Target, the bacterial mercuric resistance operon regulatory protein: MRSGEVASGAGVSVQTVRYYERRGLLSRPPRSSSGYRAYPVDAVAVVRFVKRAQEQGFTLDEIEELLHLAEGGPEDCEAARDLAQVKIDQLAMKVSELERMRQSLTDLVNTCDRPRGDRCCPLIQALNDEGTAR

Starting design, a 93-residue minibinder: SRARRAMRRALAAHGVSERDFRQGGRALARQLGDDYLHNQVEMYFFYAFEDEEDDEEWEEEDREDPAGNRRFLREAQALIRLVARYLARARAQ

Structure prediction before any mutation:
């Protein structure tokens, strides 16, 4: 496959394929008789894997490790599971923080829906208190 | 390439050197704990300033996908603006 075909198949730019090759996440392919890069058919799957892992917050070093583990047998599956579990735990913590923030803002908005007589700009007051609570 | 030149023009328009872009982008990503942002800064820095391979195949493929190049450029410009704003705030303090 040519570089443009790999990029199209993986839903990335050609510049992204170039960067992955330069970083060693995608092996440099042999050249065809016409002089073009001849990527193996599994290159699309590799690029998709790298793209998805970046979107999940993995570093490129972690992704390189995951690629090596994906080539291994059942014992390497345990190591890949452990790396993914660490990331799952990190994501769970972020979700909890975002849910706390979402609920806090929801409560402030509900204060703004109360009768005007009992409001003195509760949104601004709550943000001021949040700024000093550290 | 046209995209590479457009990226360099965008940096100049914001008064951001290539060094400032990379260091500022890394610092912003570290402050936010955002490894995806870090990876994006490194990728766009590589494309604009470190990718010295002048390969006709890459140039031909860039020409064959103008919509993909425009998307790539828009994303690069958005990142440059984000880092430029971060740097401007840091200098004002």
């Amino acid at each position: 496959m040519r570089s443009g075909e790999v990029a199209s198949g993986a839903g990335v730019s050609v510049q992204t394929v170039r960067y992955y090759e330069r970083r060693g996440l995608l092996s440099r392919p042999p050249r065809s008789s016409s002089g073009y890069r001849a990527y193996p058919v599994d290159a699309v799957a590799v690029v998709r894997f790298v793209k998805r892992a970046q979107e999940q917050g993995f570093t490129l070093d972690e992704i390189e490790e995951l690629l090596h583990l994906a080539e291994g047998g059942p014992e390497d599956c345990e190591a890949a599971r452990d790396l993914a579990q660490v990331k799952i735990d990190q994501l769970a913590m972020k979700v909890s923080e975002l849910e706390r923030m979402r609920q806090s803002l929801t409560d402030l908005v509900n204060t703004c829906d109360r009768p005007r007589g009992d409001r003195c700009c509760p949104l601004i007051q709550a943000l001021n208190d949040e700024g000093t609570a550290r | 390439s046209r995209a590479r030149r457009a990226m360099r023009r965008a940096l100049a328009a914001h008064g951001v050197s290539e060094r400032d872009f990379r260091q500022g982008g890394r610092a912003l990503a570290r402050q936010l704990g955002d490894d995806y942002l870090h990876n994006q800064v490194e990728m766009y820095f590589f494309y604009a300033f470190e990718d010295e391979e002048d390969d006709e195949e890459w140039e031909e493929e860039d020409r064959e996908d103008p919509a993909g190049n425009r998307r790539f450029l828009r994303e690069a410009q958005a990142l440059i603006r984000l880092v430029a704003r971060y740097l401007a705030r840091a200098r004002a303090q």

The site includes a target helix bearing Val14, Gln15, Arg18, Tyr19 and Arg22, along with loop residues Arg2, Arg31 and Arg37 and a patch around Gln54, Thr59 and Leu60. The binder meets it mainly through its third and fourth helices. All structures and binding effects here are computed, not measured, and could be mistaken. Each variant carries substitutions in the binder and is compared with the parent sequence, the best design up to that point.

Pick the word for the F46W variant's predicted binding: stronger or weaker? Stronger. In the binder's third helix, Phe46 rests against target Tyr19 and Arg22. Tryptophan keeps both and also reaches target Arg18, so its larger ring probably covers this surface more fully. Binder Asn39 also gains a hydrogen bond to target Gln54. F46W is carried forward.

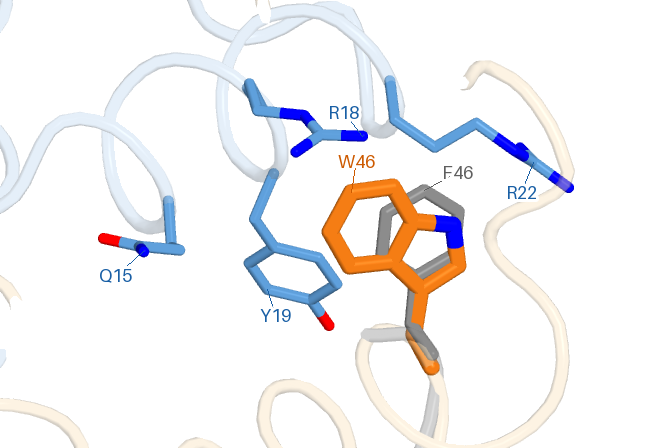
F46W, with the old side chain gray, the new one orange, and target Gln15, Arg18, Tyr19 and Arg22 blue. Dashes in these pictures mark polar contacts in a single prediction; only those that persist from model to model count as bonds in the text.

Is Y47F+D62E expected to be affinity-enhancing or affinity-reducing? Expected to be enhancing. Binder Phe47 lies against target Gln15 as tyrosine did, and position 62, in the fourth helix, still only grazes the target. The benefit may be indirect, since binder Glu50 and Glu53 gain salt bridges to target Arg22 and Arg18, respectively, although binder Asn39 loses hydrogen bonds. Neither substitution can be credited alone, and both join the parent sequence.

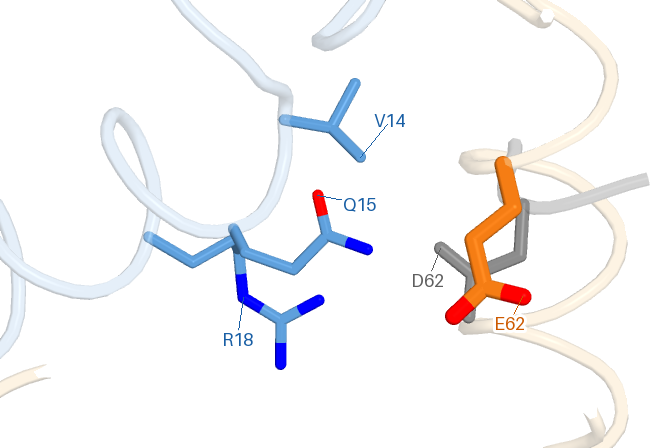
D62E beside target Val14, Gln15 and Arg18.

Which better describes E57Y: a stronger predicted binder than the parent sequence, or a weaker one? A weaker one. Glu57, in the binder's fourth helix, forms salt bridges with target Arg31 and Arg37, whereas tyrosine offers only a hydrogen bond to Arg37. Binder Glu53 also lets go of target Arg18, suggesting that the bulky ring disturbs its neighbours.

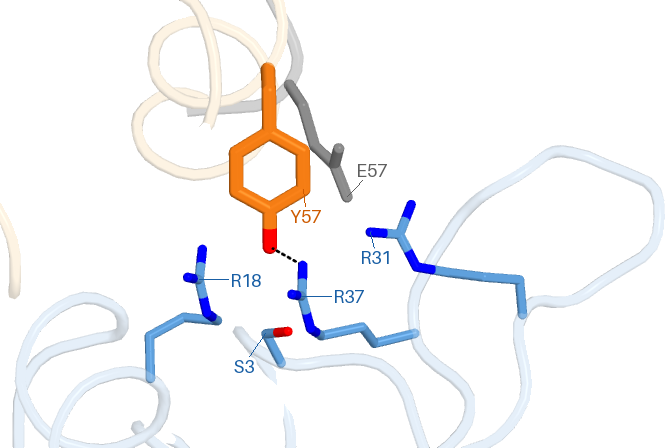
E57Y with target Ser3, Arg18, Arg31 and Arg37.

Would D51L+E62K be expected to compromise the binder's hold on the target? Yes, it likely would. Leu51, in a binder loop, only brushes target Arg18, as aspartate did, and binder Lys62 loses glutamate's faint contact with target Val14 and Gln15. Binder Glu53 loses salt bridges to target Arg18 and Arg31. A less negative surface plausibly suits these arginines less well.

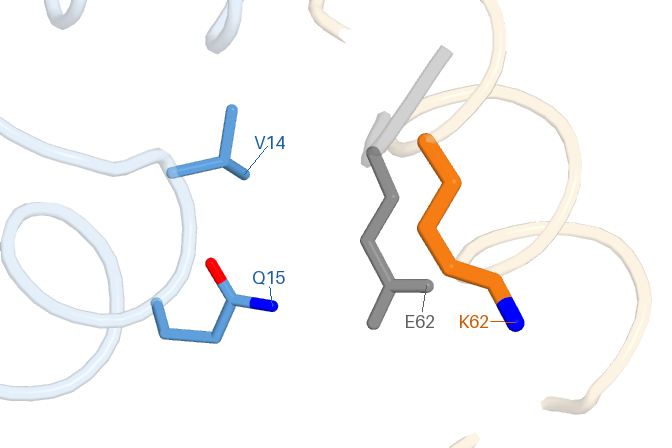
E62K near target Val14 and Gln15.

Is the predicted binding of E42L+F72W stronger or weaker? Weaker. Binder position 42 skims target Tyr19 with either side chain, and Trp72, in the binder's fifth helix, sits against target Ser13 and Gln15 as phenylalanine did. The contacts do not explain the decline.

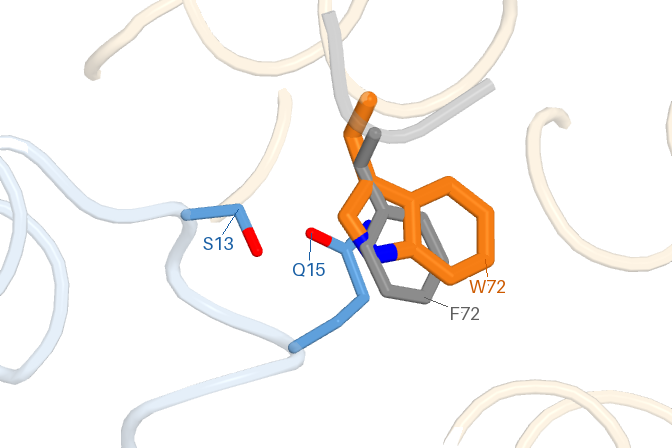
F72W beside target Ser13 and Gln15.

Should E62Y+F72H be expected to enhance affinity or reduce it? To reduce it. Binder Tyr62 gains a hydrogen bond to target Gln15 but gives up a negative charge. Binder His72 stays against target Gln15 while losing Ser13. Either the missing charge or the smaller, more polar ring at 72 could outweigh the new bond.

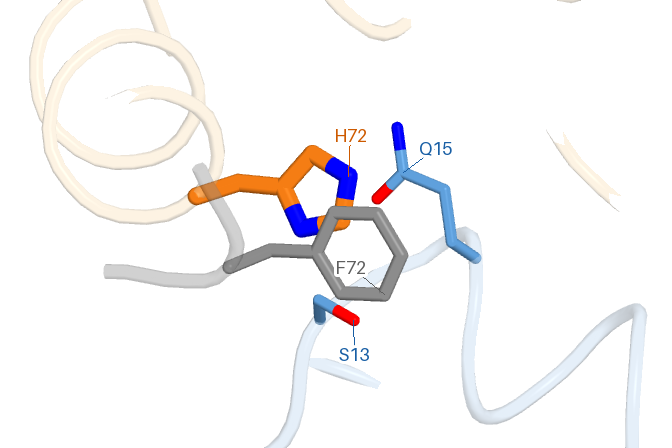
F72H with target Ser13 and Gln15.

Is E53D+E62D modelled as a stronger binder than the parent sequence, or a weaker one? A weaker one. From its loop, binder Glu53 forms salt bridges with target Arg18, Arg31 and Arg37, while the shorter aspartate scarcely reaches Arg18. Binder Asp62 bonds with target Gln15 and Arg18, and binder Asp55 picks up Arg31 and Arg37. These gains apparently fall short, perhaps because binder Glu50 and Glu61 also lose salt bridges.

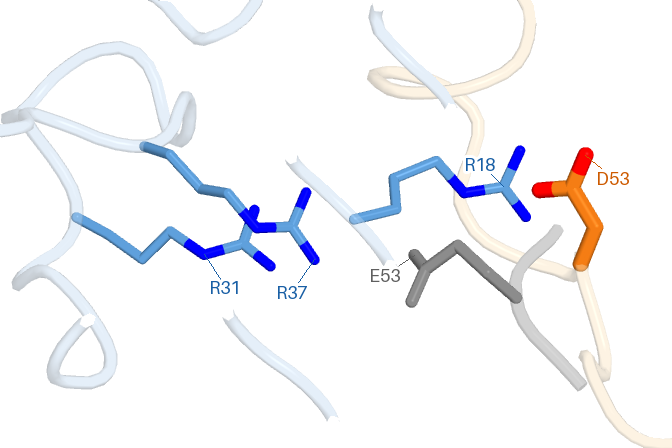
E53D among target Arg18, Arg31 and Arg37.

Is E42G+E62G predicted to loosen the binder's hold? Yes. Binder Gly42 remains at the fringe of target Tyr19, and binder Gly62 loses light contact with target Val14 and Gln15. With so little direct contact at stake, the cost may come from placing flexible glycine in helices or from removing negative charge.

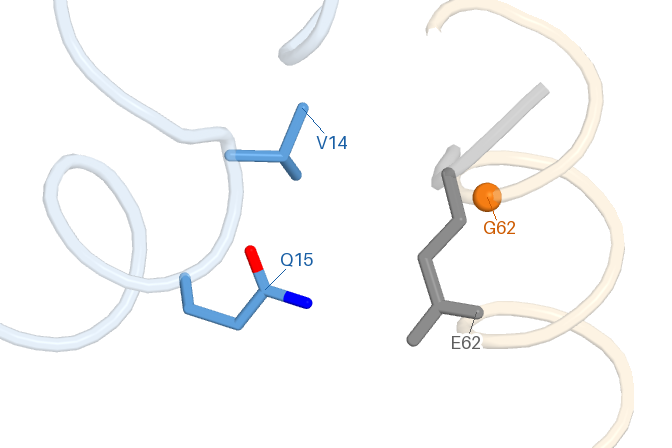
E62G near target Val14 and Gln15.

Which word fits the E57A variant's predicted binding: stronger or weaker? Neither; about equal. Alanine gives up the salt bridges to target Arg31 and Arg37 and makes no lasting contact. Those bridges therefore seem dispensable, which points to tyrosine's bulk as the likelier problem in E57Y. The parent sequence stays.

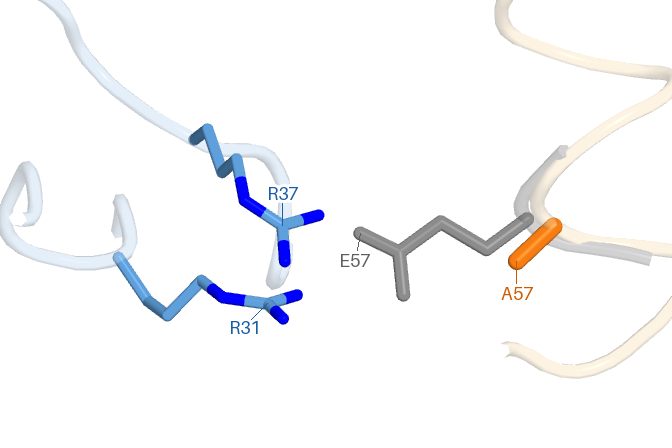
E57A with target Arg31 and Arg37.

Is N39V+W58Q expected to be affinity-enhancing or affinity-reducing? Expected to be neither. Val39, in the binder's third helix, touches target Leu60 as asparagine did. In the fourth helix, binder Trp58 covers target Val14, Gln15 and Arg18, whereas glutamine hydrogen-bonds to Arg18. The large ring may contribute little, or the substitutions may offset each other. Neither is kept.

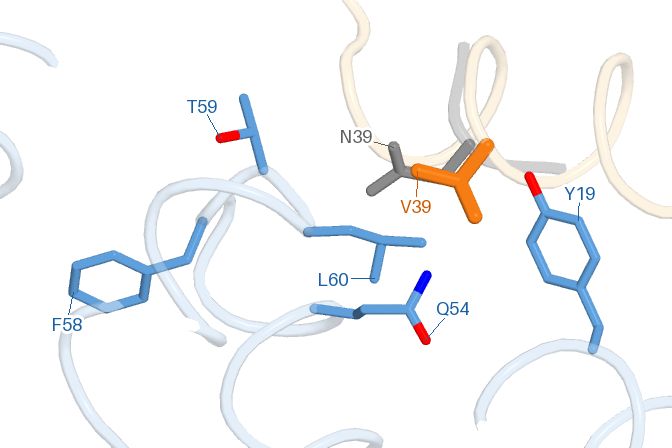
N39V with target Tyr19, Gln54, Phe58, Thr59 and Leu60.

Which better describes W46Y+E64D: a stronger predicted binder, or a weaker one? A weaker one. Binder Tyr46 retains target Tyr19 and Arg22 but misses Arg18. In the fourth helix, binder Asp64 keeps the salt bridge to target Arg2 but loses glutamate's close fit against target Arg2 and Gly4 and its hydrogen bond to the Gly4 backbone. Reduced reach at either position could be responsible.

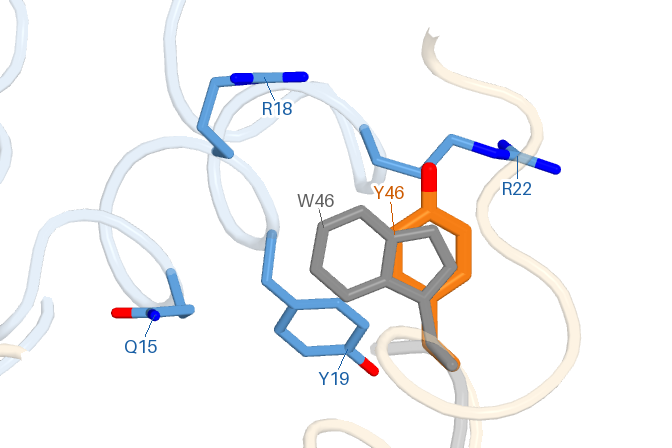
W46Y beside target Gln15, Arg18, Tyr19 and Arg22.

Would E53Q+F72M likely compromise the binder's hold? Unlikely; the predicted hold stays about the same. Binder Gln53 replaces salt bridges with hydrogen bonds to target Arg18 and Arg37, and binder Met72 preserves the contacts with target Ser13 and Gln15. Length and polarity may matter more than charge at 53. The parent sequence is unchanged.

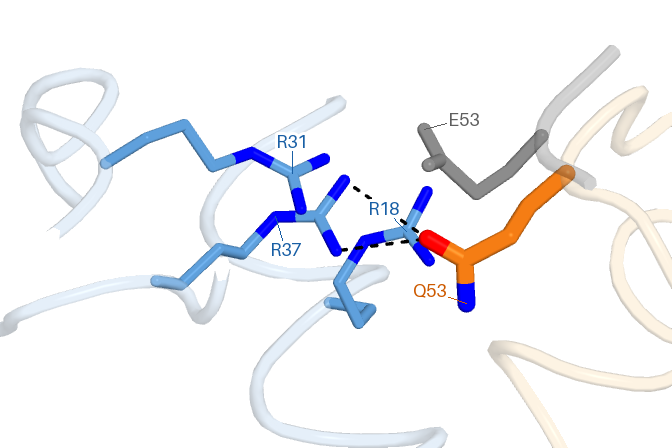
E53Q among target Arg18, Arg31 and Arg37.

Pick the word for the E57D variant's modelled binding: stronger or weaker? Neither; about equal. Aspartate keeps the charge but no longer reaches target Arg31 or Arg37. As with alanine, losing these salt bridges appears to cost little. Binder Glu57 is retained.

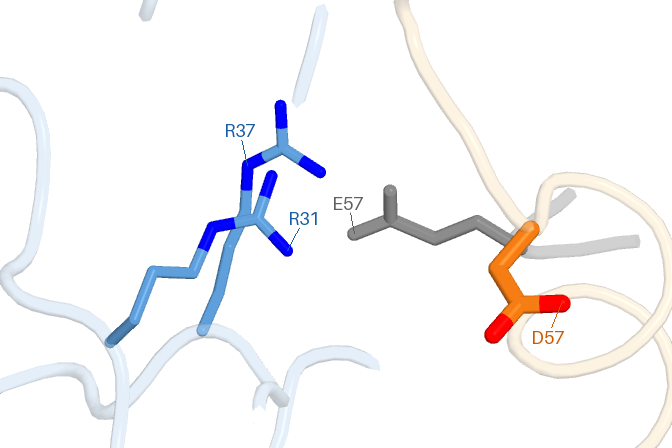
E57D with target Arg31 and Arg37.

Is N39E+W58E expected to raise affinity or lower it? Neither. Binder Glu39 stays against target Leu60 and adds a salt bridge to target Arg23, while binder Glu58 trades the ring's contacts for a salt bridge to target Arg18. Binder Asp35 and Glu61 lose bridges to target Lys87 and Arg18, respectively, possibly cancelling the gains. The pair is not carried forward.

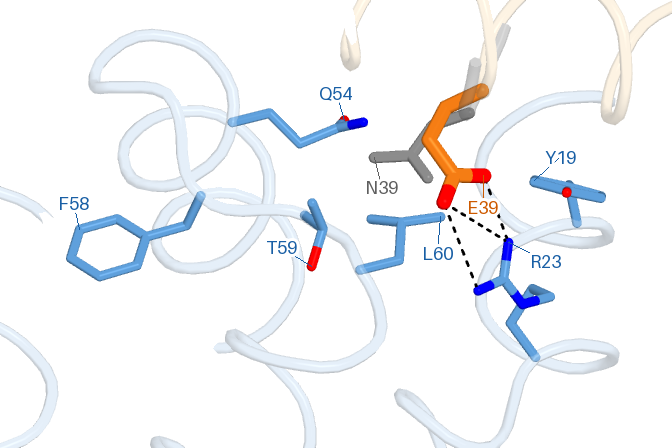
N39E with target Tyr19, Arg23, Gln54 and Leu60.

Is N39I+E60R predicted to be a stronger binder than the parent sequence, or a weaker one? Neither; it is modelled as equivalent. Binder Ile39 spreads across target Gln54, Thr59 and Leu60. Binder Arg60 meets target Tyr36, but forfeits a salt bridge to target Arg2 and brings positive charge near both Arg2 and Arg31. Better packing may balance repulsion, and the parent sequence stands.

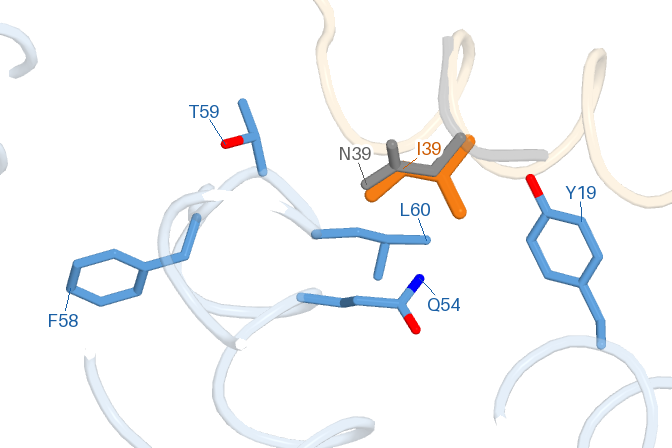
N39I beside target Gln54, Phe58, Thr59 and Leu60.

Would E50R+R71E be expected to weaken the binder's grip? Yes, it likely would. Reversing the charge at binder position 50 removes its salt bridge to target Arg22. In the fifth helix, binder Glu71 loses arginine's glancing contact with target Gly11 and Val12. Binder Glu64 also loses its bond to the target Gly4 backbone. The lost Arg22 bridge is a plausible cause, though it is not isolated.

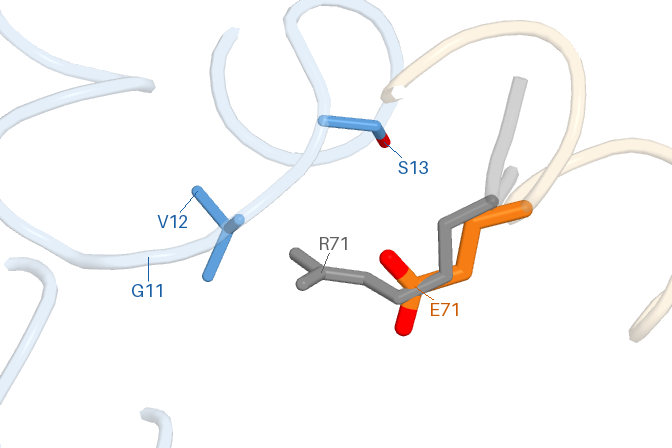
R71E near target Gly11, Val12 and Ser13.

Stronger or weaker: which fits the predicted binding of Q40V+E62K? Far weaker. Binder Val40 loses a marginal contact with target Gln54, while binder Lys62 lies against target Gln15 with its positive charge near Arg18. The binder shifts on the target, and its Glu50 and Glu53 lose salt bridges to target Arg22 and Arg18. Repulsion may contribute, but the smaller decline with D51L+E62K suggests that the accompanying substitution matters too.

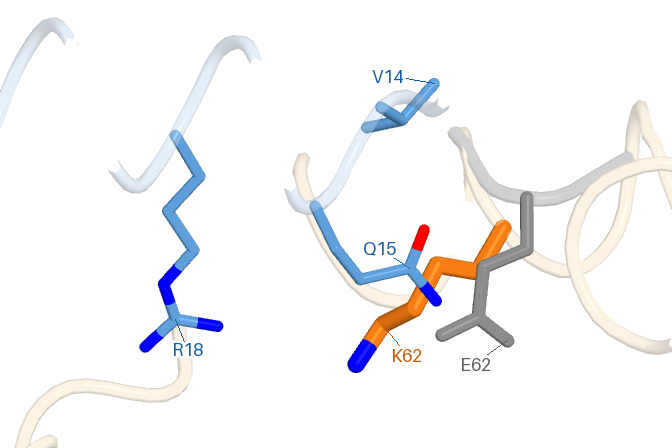
E62K with target Val14, Gln15 and Arg18.

Is D51R+E53M expected to be affinity-enhancing or affinity-reducing? Expected to be reducing. Binder Arg51 presses a like charge against target Arg18, and nonpolar Met53 abandons the salt bridges to target Arg18, Arg31 and Arg37. Binder Trp58 also slips off target Val14 and Arg18. The altered loop probably complements the arginine cluster poorly, despite new contacts elsewhere.

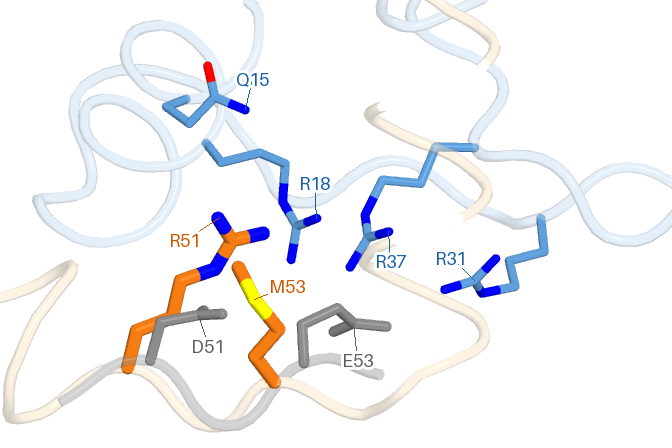
D51R+E53M with target Gln15, Arg18, Arg31 and Arg37.

Which better describes N39D+W58A: a stronger predicted binder than the parent sequence, or a weaker one? A stronger binder. Binder Asp39 stays against target Leu60 and adds a hydrogen bond to its backbone. Binder Ala58 makes no lasting contact, and binder Glu53 loses its bridges to target Arg18 and Arg31. Aspartate is well suited to accepting a backbone hydrogen bond, which may explain the gain, though removing the bulky ring could also help. Both substitutions are kept.

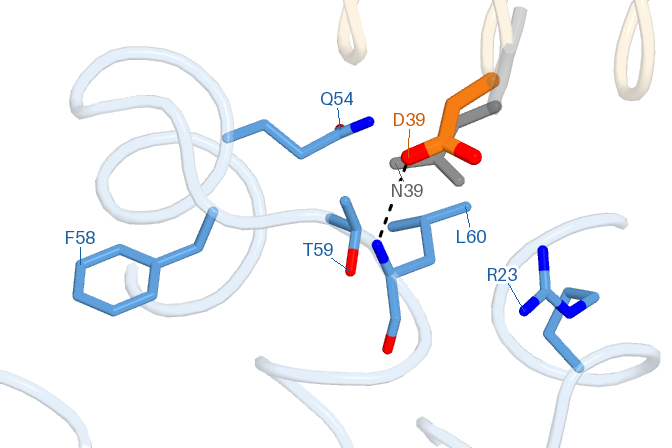
N39D with target Arg23, Gln54, Phe58, Thr59 and Leu60.

The best design overall carries N39D+F46W+Y47F+W58A+D62E and is predicted to bind far better than the starting design, with a confidently modelled interface.

Its sequence: SRARRAMRRALAAHGVSERDFRQGGRALARQLGDDYLHDQVEMYFWFAFEDEEDDEEAEEEEREDPAGNRRFLREAQALIRLVARYLARARAQ

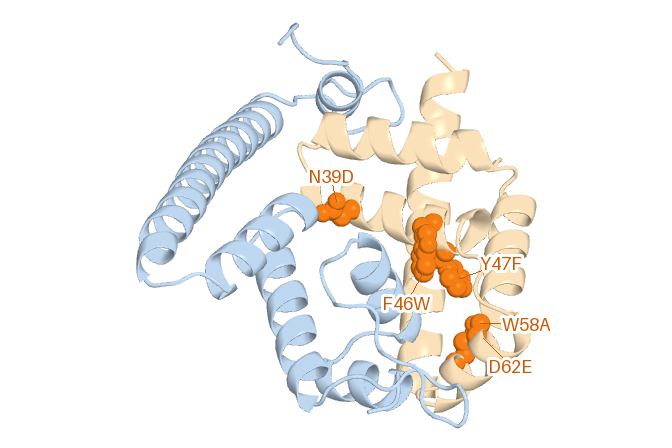
The whole final complex, with the target pale blue, the binder pale orange, and side chains that differ from the start as orange spheres.

Against this target, the predictions favor a binder that combines aromatic packing with acidic side chains facing the arginines. The clearest preference is tryptophan at binder position 46, spanning target Arg18, Tyr19 and Arg22. Binder Met43 covers target Thr16 and Tyr19, while binder Phe47 and Phe72 meet target Gln15, with methionine apparently tolerated at 72. Around these, binder Glu50 pairs with target Arg22, Glu53 with target Arg37, Glu61 with target Arg18 and Arg37, and Glu64 with target Arg2.

Paired substitutions give less certain guidance, but favor a long polar side chain at binder position 53, glutamate at 62, and aspartate at 39, by the target Leu60 backbone, together with alanine at 58. Binder position 57 accepts alanine or either acid but disfavors tyrosine. The predictions also argue against positive charge at binder positions 50, 51 and 62, glycine at helical positions 42 and 62, and shorter side chains at 46, 53 and 64.